The target is a bacterial cyclic nucleotide-binding domain-containing protein.

Target sequence: MPTDIGTLESLDIFEGLAYKELEQIAPLMNSARVTEGEVLTRRDDPAHTFFVILSGNFMLYFKENRAFTLHKKGDIMGWSTVVPPFKYRGTSVALTDGEILTMSAQEFLRLIQENSGLSDKIMRKINTVAEERMPFVKGE

Starting binder sequence: RAILYLTEESIAWMRSLSSDRLARTLQIMFEHISEFLSEEDRKKFQKLIKKIKKGREEAFDEILSEFMSGN

Modelled complex:
């Protein structure tokens, strides 16, 4: 079953989207459970999957062993699915059992390319996250 | 000295965990950094995790000091 639209409305990444825009996104999102210790992304792998946290705690760590935890519903992993060079910049690991939403990079890119209004809103959020995380990516 | 640099927000979240949850969280983190530790440091890290698991939460301050955060 597609993800409930009410669930999507609560997520920061989709803030400001109209109901009809959420209707386009919901069928592309799949829910999945994760088990503590599970690796979701590996640094330098091609970014094929975009993730949104519904529950649980995750560690994201980068080159030079800089790390932070993600613990808020709506936090994202895999912004590199839609941002060049389309490779994961960090390794993501579940610290607890949890639940996530996933979208394939192909579907996400198609959604962005085919829907300019939706694209503007989502890409601003994605770019903000990428900018906030870039100091950890570069290591200083 | 630090093998894994954590944000202050991340450290605060870890301090809010029960002893069992904190120990399991640290074990997962250890598995990702252990290749960068000497055999002596691996043993020390694991010993401190065991102390935390037994409720000796002050061992977390020692882990932070020696392995994870720059003060």
């Amino acid at each position: 079953m597609p993800t409930d639209i009410g669930t999507l409305e609560s997520l920061d990444i989709f803030e400001g989207l109209a109901y009809k825009e959420l209707e386009q996104i919901a069928p592309l999102m799949n829910s999945a459970r994760v088990t503590e210790g599970e690796v979701l992304t590996r640094r330098d792998d091609p970014a094929h999957t975009f993730f949104v946290i519904l529950s649980g705690n995750f560690m994201l760590y980068f080159k030079e062993n800089r790390a932070f935890t993600l613990h808020k519903k709506g936090d994202i992993m895999g912004w590199s699915t839609v941002v060049p060079p389309f490779k994961y910049r960090g390794t993501s690991v579940a610290l607890t059992d949890g639940e996530i939403l996933t979208m394939s990079a192909q579907e996400f890119l198609r959604l962005i390319q085919e829907n300019s209004g939706l694209s503007d809103k989502i890409m601003r959020k994605i770019n903000t996250v990428a900018e906030e995380r870039m100091p950890f990516v570069k290591g200083e | 000295r630090a093998i894994l640099y954590l944000t202050e927000e991340s450290i605060a979240w870890m301090r809010s965990l029960s002893s069992d949850r904190l120990a399991r969280t640290l074990q997962i983190m250890f598995e990702h950094i252990s290749e960068f530790l000497s055999e002596e440091d691996r043993k020390k890290f694991q010993k401190l995790i065991k102390k935390i698991k037994k409720g000796r939460e002050e061992a977390f301050d020692e882990i932070l000091s020696e392995f994870m955060s720059g003060n």

All structures and binding effects described here are computational predictions; none was measured in a laboratory.

Round 1 changes the starting binder, the first template. What comes of I3V/R24Y/F36L, where loop residue I3 hydrogen-bonds through its backbone to the target's N65, and on the second helix R24 forms a salt bridge with target E36 while F36 grazes target N65?

Prediction: Binding is expected to diminish, so the template stays. V3 and L36 behave like their predecessors, but Y24 finds no lasting partner. The lost charge pair is the likeliest cost.

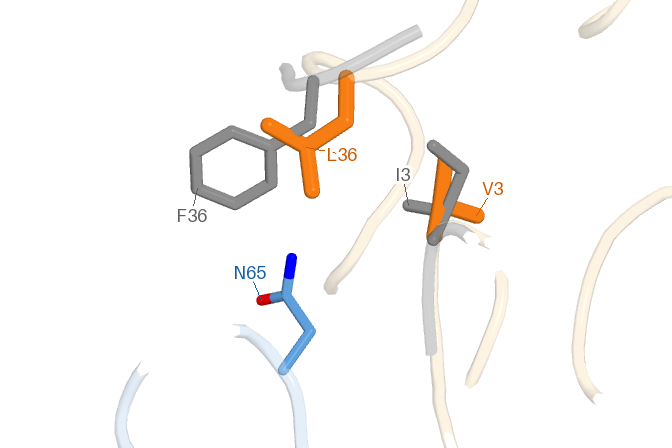
I3V and F36L near target N65, with old side chains in gray, new ones in orange and target residues in blue. Throughout, dashed lines are the polar contacts of just the one model drawn; some don't hold up in repeat predictions, and the text doesn't count them.

Round 2 tries S10M/R21Q/M29E. S10, on the first helix, hydrogen-bonds to target T69. On the second, R21 pairs with target E36 and contacts L95 and T96, while M29 rests on target M59 and L95. What happens?

Prediction: The set is predicted to diminish binding sharply, and no reliable bound structure emerges. Each substitution could contribute, by removing a hydroxyl, removing a positive charge or placing an acid against hydrophobic residues.

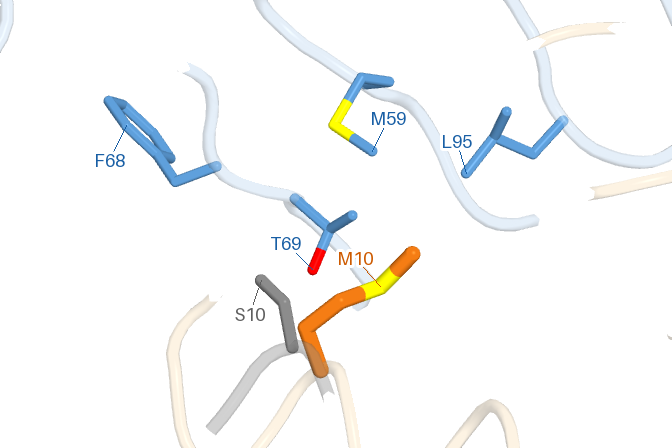
S10M with target M59, F68, T69 and L95.

In round 3, what does T7P do at the end of the binder's first strand, where T7 touches target F136?

Prediction: Modelled binding is essentially unchanged, and the template keeps T7. The proline ring lies against both F68 and F136 of the target, so it appears to fit, though the added contact brings no clear benefit.

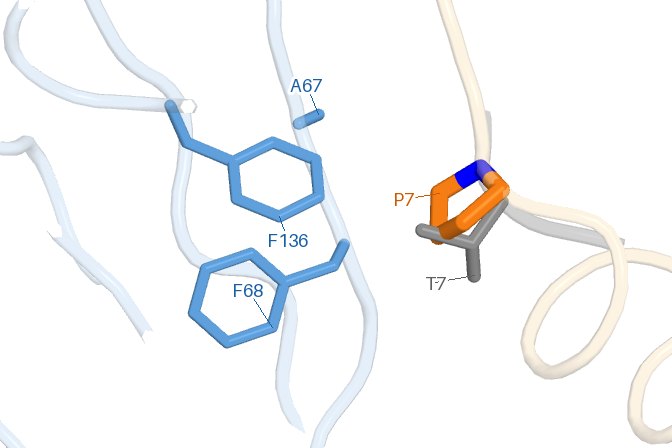
T7P with target A67, F68 and F136.

Round 4 makes M29R alone, replacing the methionine that sits against target M59 and L95. How does arginine fare?

Prediction: It is predicted to diminish binding greatly, leaving no trustworthy pose. This hydrophobic patch probably cannot compensate for burying a charge, which would also fit the result of the set containing M29E.

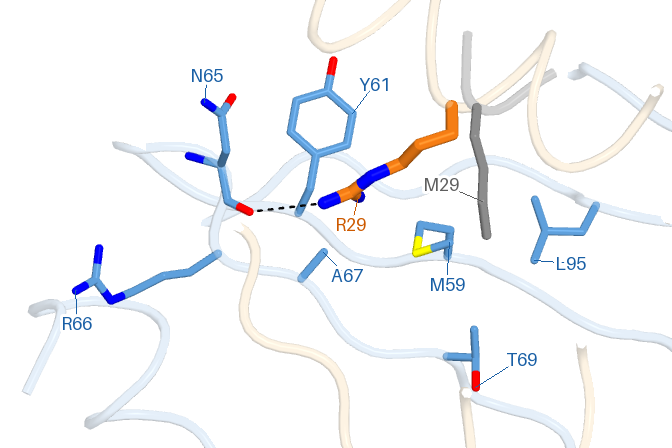
M29R amid target residues including M59, Y61 and L95.

What about Y5F/E9Q/R24H in round 5? Y5 pairs its backbone with target N65 and A67 and leans on R66, E9 on the first helix touches target H71, and R24 bridges to target E36.

Prediction: These substitutions are predicted to diminish binding. F5 preserves the tyrosine's contacts, but Q9 loses hold of H71, and H24 trades the salt bridge for a hydrogen bond and packing. Binder R21 and I28 also give up some packing. A mostly neutral histidine may be a poor stand-in for arginine.

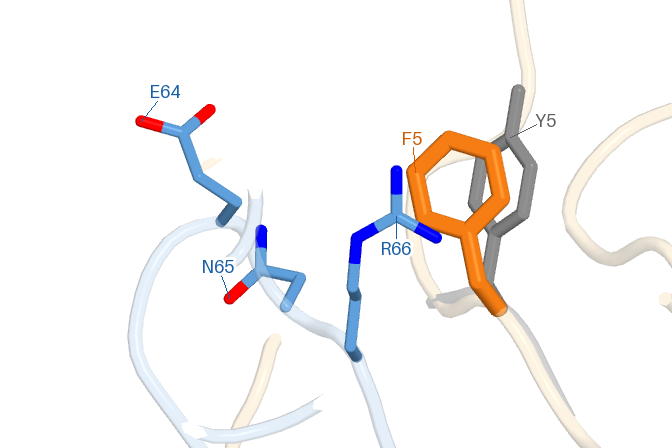
Y5F beside target E64, N65 and R66.

Round 6 combines L6F/R24H/I28V. Strand residue L6 touches target A67, R24 pairs with target E36, and I28 on the second helix covers target E36, G37 and L95. What follows?

Prediction: Computed binding diminishes steeply. F6 shifts to target T69, H24 again hydrogen-bonds to E36, and V28 only brushes its surroundings. Binder F36 picks up target Y61 and N65, while L4 and Y5 lose their links to N65. The bulky ring may pry the strand out of place, although its effect is not isolated.

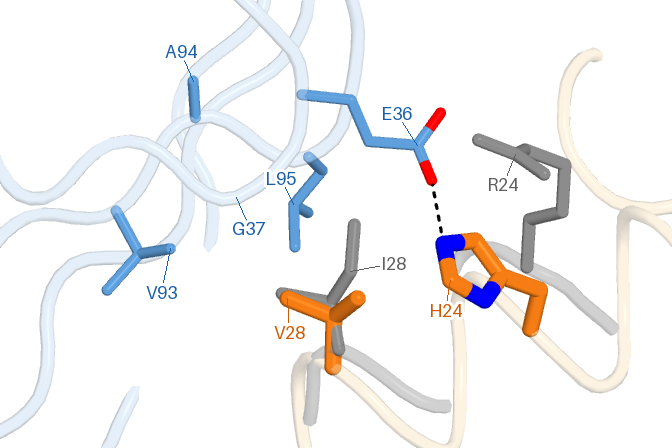
I28V and R24H with target E36, G37, V93, A94 and L95.

Round 7 brings L4R/S10E/H32E. Strand residue L4 lies on target N65 and A67, S10 bonds to target T69, and H32 on the second helix hydrogen-bonds to target Y61 and touches V93. Does the interface accept these charges?

Prediction: The trio is expected to diminish binding severely, and the complex cannot be modelled with confidence. Charges at binder positions 4 and 32 may clash with nonpolar surroundings, and glutamate may be too long for position 10.

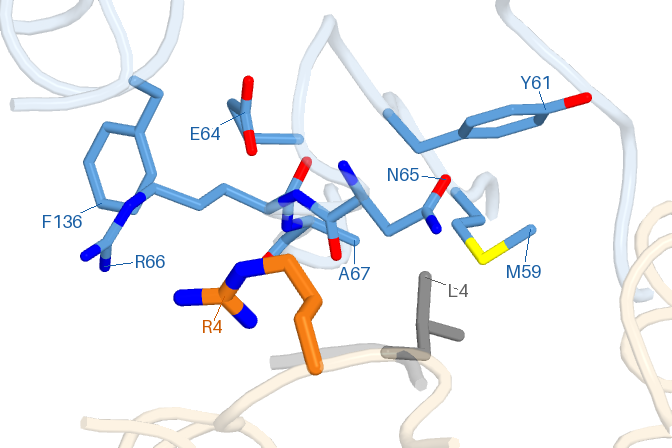
L4R, with the variant laid onto the earlier design's pose, near target M59, Y61, N65 and A67.

Round 8 joins I3V/T7P/I28V. I3 makes its backbone bond to target N65, T7 touches target F136, and I28 covers target E36, G37 and L95. How do they do together?

Prediction: The combination is predicted to boost binding and becomes the template. Both valines retain the old contacts, and P7 adds target F68. Since T7P alone made little difference, the gain may involve either valine or the combination; the contacts do not settle it.

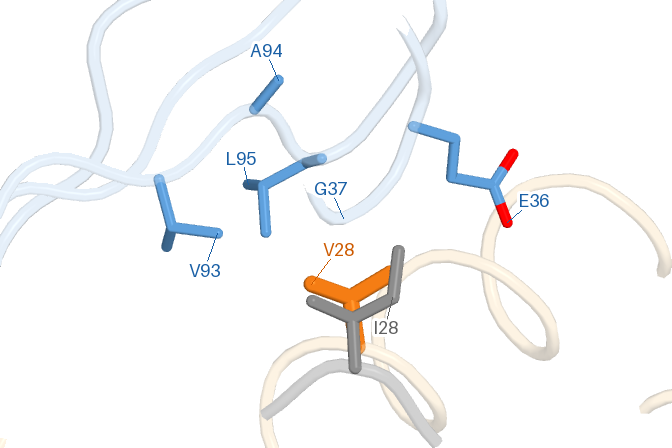
I28V with target E36, G37, V93, A94 and L95.

Can lysine take over in round 9, where R24K replaces an arginine that both rests on target E36 and forms a salt bridge with it?

Prediction: The swap is predicted to diminish binding, so R24 stays. K24 only skims E36. Charge alone seems insufficient: arginine's reach and broad guanidinium group probably secure a pairing that lysine, histidine and tyrosine do not reproduce.

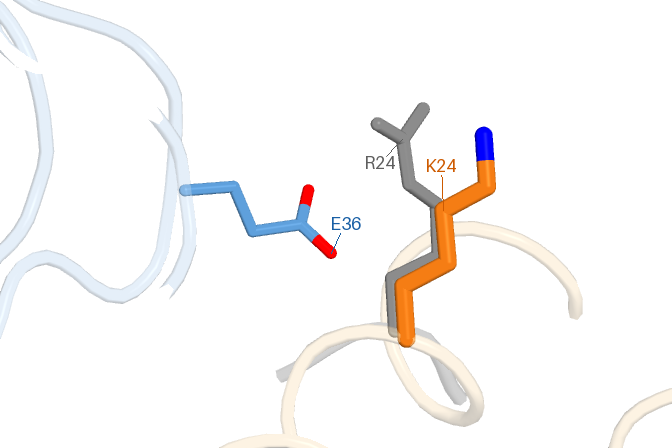
R24K beside target E36.

Round 10 makes H32V, at the histidine that hydrogen-bonds to target Y61 and sits against Y61 and V93. What is the effect?

Prediction: Valine is predicted to boost binding, and it enters the template. The hydrogen bond goes, but V32 nestles among target M59, Y61 and V93. Binder L4 now reaches M59, V28 reaches V93 and A2 bonds to target N65, though W13 leaves target T69. A compact hydrophobic side chain probably lets the helix seat more closely here.

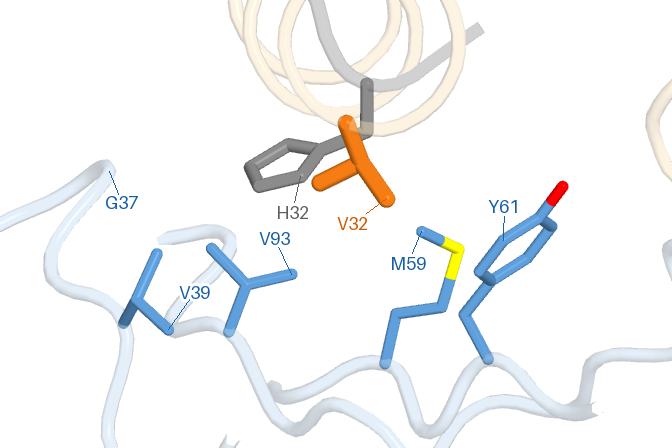
H32V with target G37, V39, M59, Y61 and V93.

What does Y5T/A59G/L64V do in round 11? Y5 pairs its backbone with target N65 and A67 and now leans on N65, while A59 and L64, on the fourth helix, have no regular contact with the target.

Prediction: Expected binding stays about level, and the template is unchanged. T5 keeps the backbone pairing, G59 and V64 remain off the interface, and binder L6 gains target F68. Position 5 appears to work mainly through its backbone.

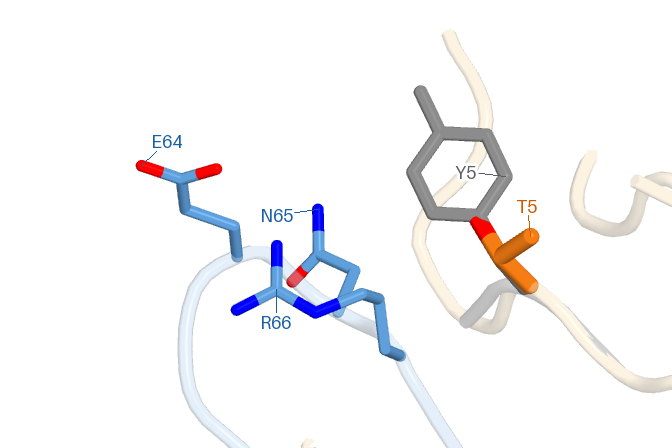
Y5T beside target E64, N65 and R66.

Round 12 tests S10I alone. The serine sits against target T69 and hydrogen-bonds to it, including to its backbone. How does isoleucine compare?

Prediction: It is predicted to diminish binding drastically, with no dependable placement of the binder. Its branched, nonpolar side chain cannot make those hydrogen bonds and probably crowds the site.

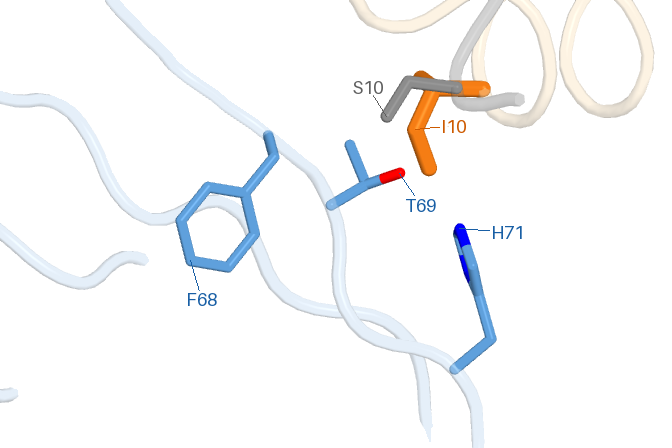
S10I, with the variant laid onto the earlier design's pose, near target F68, T69 and H71.

Round 13 applies Y5T/S10D/G70V. Y5 pairs with target N65 and A67, S10 bonds to target T69, and G70, near the binder's C-terminus, has no stable target contact. What results?

Prediction: A boost in binding is computed, making this the new template. T5 keeps the pairing, D10 keeps the T69 bonds, and V70 stays off the interface. Binder V3 gains a backbone bond to target Y61 and W13 returns to T69, while L4 and V28 shed some packing. Aspartate, short like serine and a strong hydrogen-bond acceptor, plausibly helps, but it is not tested alone.

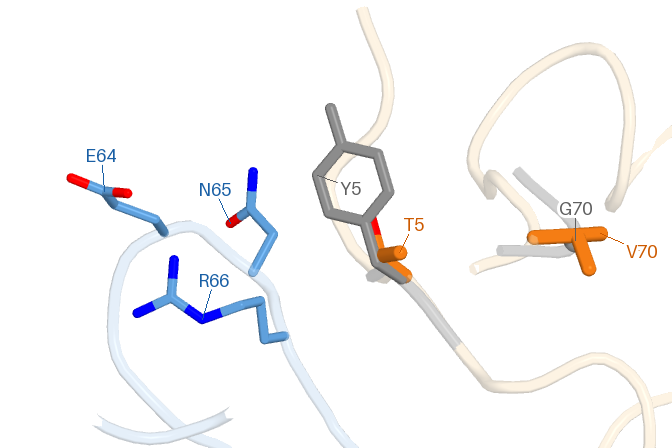
Y5T and G70V, with target E64, N65 and R66.

In round 14, L4Y/P7L/R24Y replaces a leucine now resting on target Y61, the proline against target F68 and F136, and the arginine paired with target E36. How do these fare?

Prediction: They are predicted to diminish binding heavily, and no credible pose is found. The salt bridge becomes impossible, and the larger side chains may crowd the strand, but the causes cannot be separated.

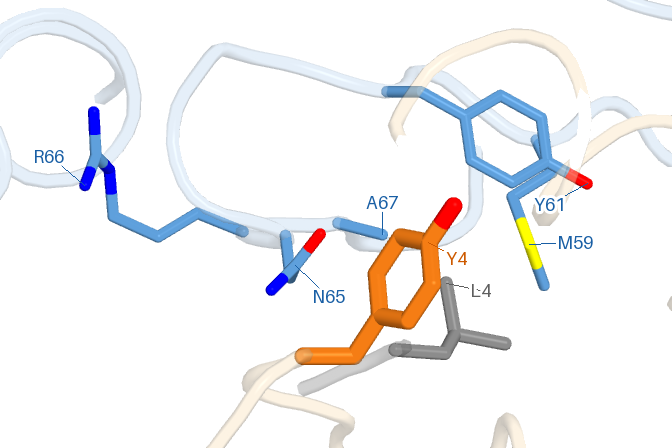
L4Y with target M59, Y61, N65, R66 and A67.

Round 15 tries D10M/R21Q/F36Y, where D10 bonds to target T69, R21 engages target E36, L95 and T96, and F36 lies on target Y61. What is the outcome?

Prediction: Modelled binding diminishes by a wide margin. M10 touches target N57 and T69 without hydrogen bonding, Q21 disengages, and Y36 stays on Y61. Binder V28 regains target E36, but A2, V3 and L6 lose contacts. Giving up the polar anchors at positions 10 and 21 is the probable cause.

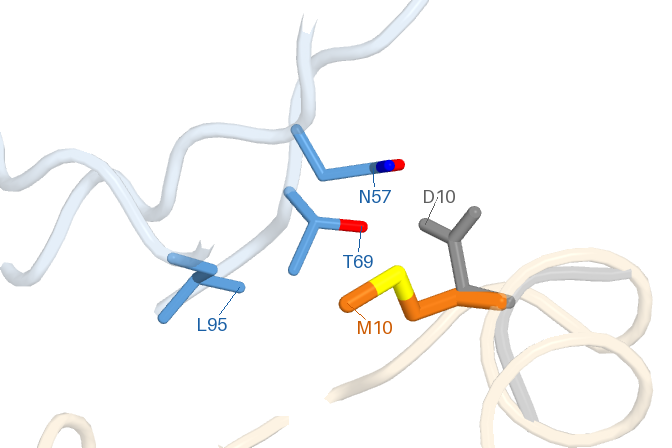
D10M, with the old binder laid onto the new pose, near target N57, T69 and L95.

What comes of L4Q/P7A/D10E in round 16, given that L4 touches target Y61, P7 touches target F68 and F136, and D10 bonds to target T69?

Prediction: The changes are expected to diminish binding substantially, and the binder's position becomes uncertain. Glutamine and alanine offer less hydrophobic surface. Glutamate keeps the charge but may overshoot T69, as suspected in round 7.

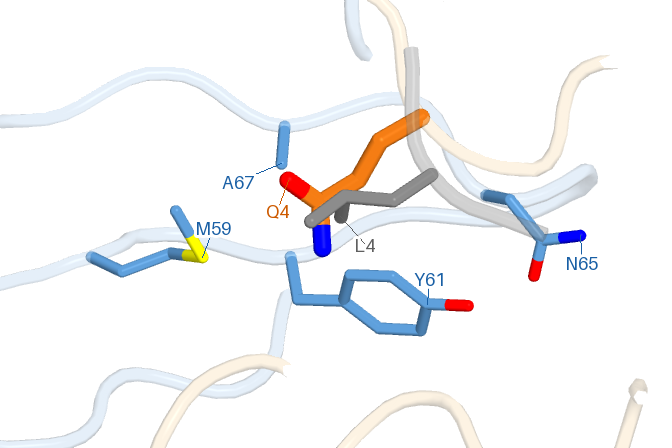
L4Q with target M59, Y61, N65 and A67.

Round 17 makes E35P, at a second-helix residue with no persistent target contact. Does it matter?

Prediction: Proline is predicted to diminish binding and is not kept. P35 is also clear of the target, yet binder V32 loses target V93 and the contacts of A2, V3 and L4 rearrange. Lacking a backbone NH, proline probably distorts the helix near its packing face.

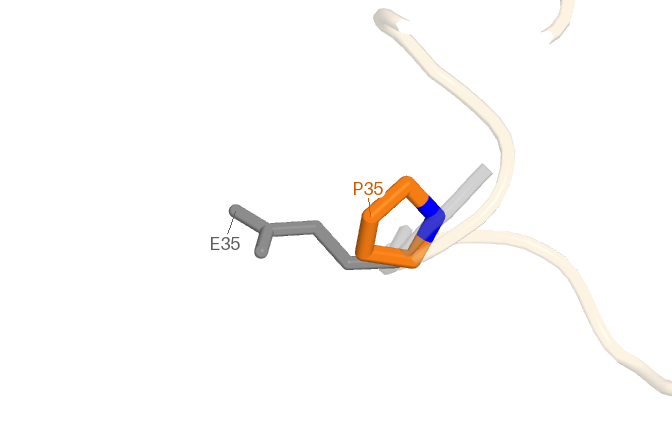
E35P, with no target residue close enough to be drawn.

The best design is the template from round 13, carrying I3V/Y5T/T7P/S10D/I28V/H32V/G70V. Its interface is modelled with confidence, and it is predicted to bind far better than the starting binder.

Final sequence: RAVLTLPEEDIAWMRSLSSDRLARTLQVMFEVISEFLSEEDRKKFQKLIKKIKKGREEAFDEILSEFMSVN

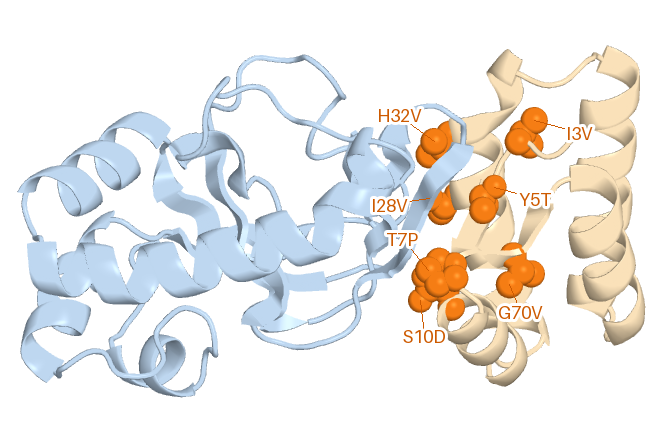
The whole final complex, with the target in pale blue, the binder in pale orange and side chains that differ from the start as orange spheres.

For this target, the predictions favor a binder strand that pairs with target N65 and A67. Threonine suffices at binder position 5, with leucines at 4 and 6 and proline at 7 resting on target Y61, A67, F68 and F136. Position 10 is best served by a short hydrogen-bonding side chain, serine or aspartate, against target T69. Nearby, W13 covers target N57, T69, H71 and L95, though it was never varied.

On the second helix, the predictions favor arginines at 21 and 24 facing target E36, with the evidence clearest for 24. They also favor a hydrophobic face of V28, M29, V32, I33 and F36 over target M59, Y61, V93 and L95. They argue against charge at 29, long or nonpolar side chains at 10, replacing either arginine, and proline at 35. Less certainly, since these changes came only in combinations, they discourage aromatic rings at 4 and 6, polar side chains at 4, and an acid at 32.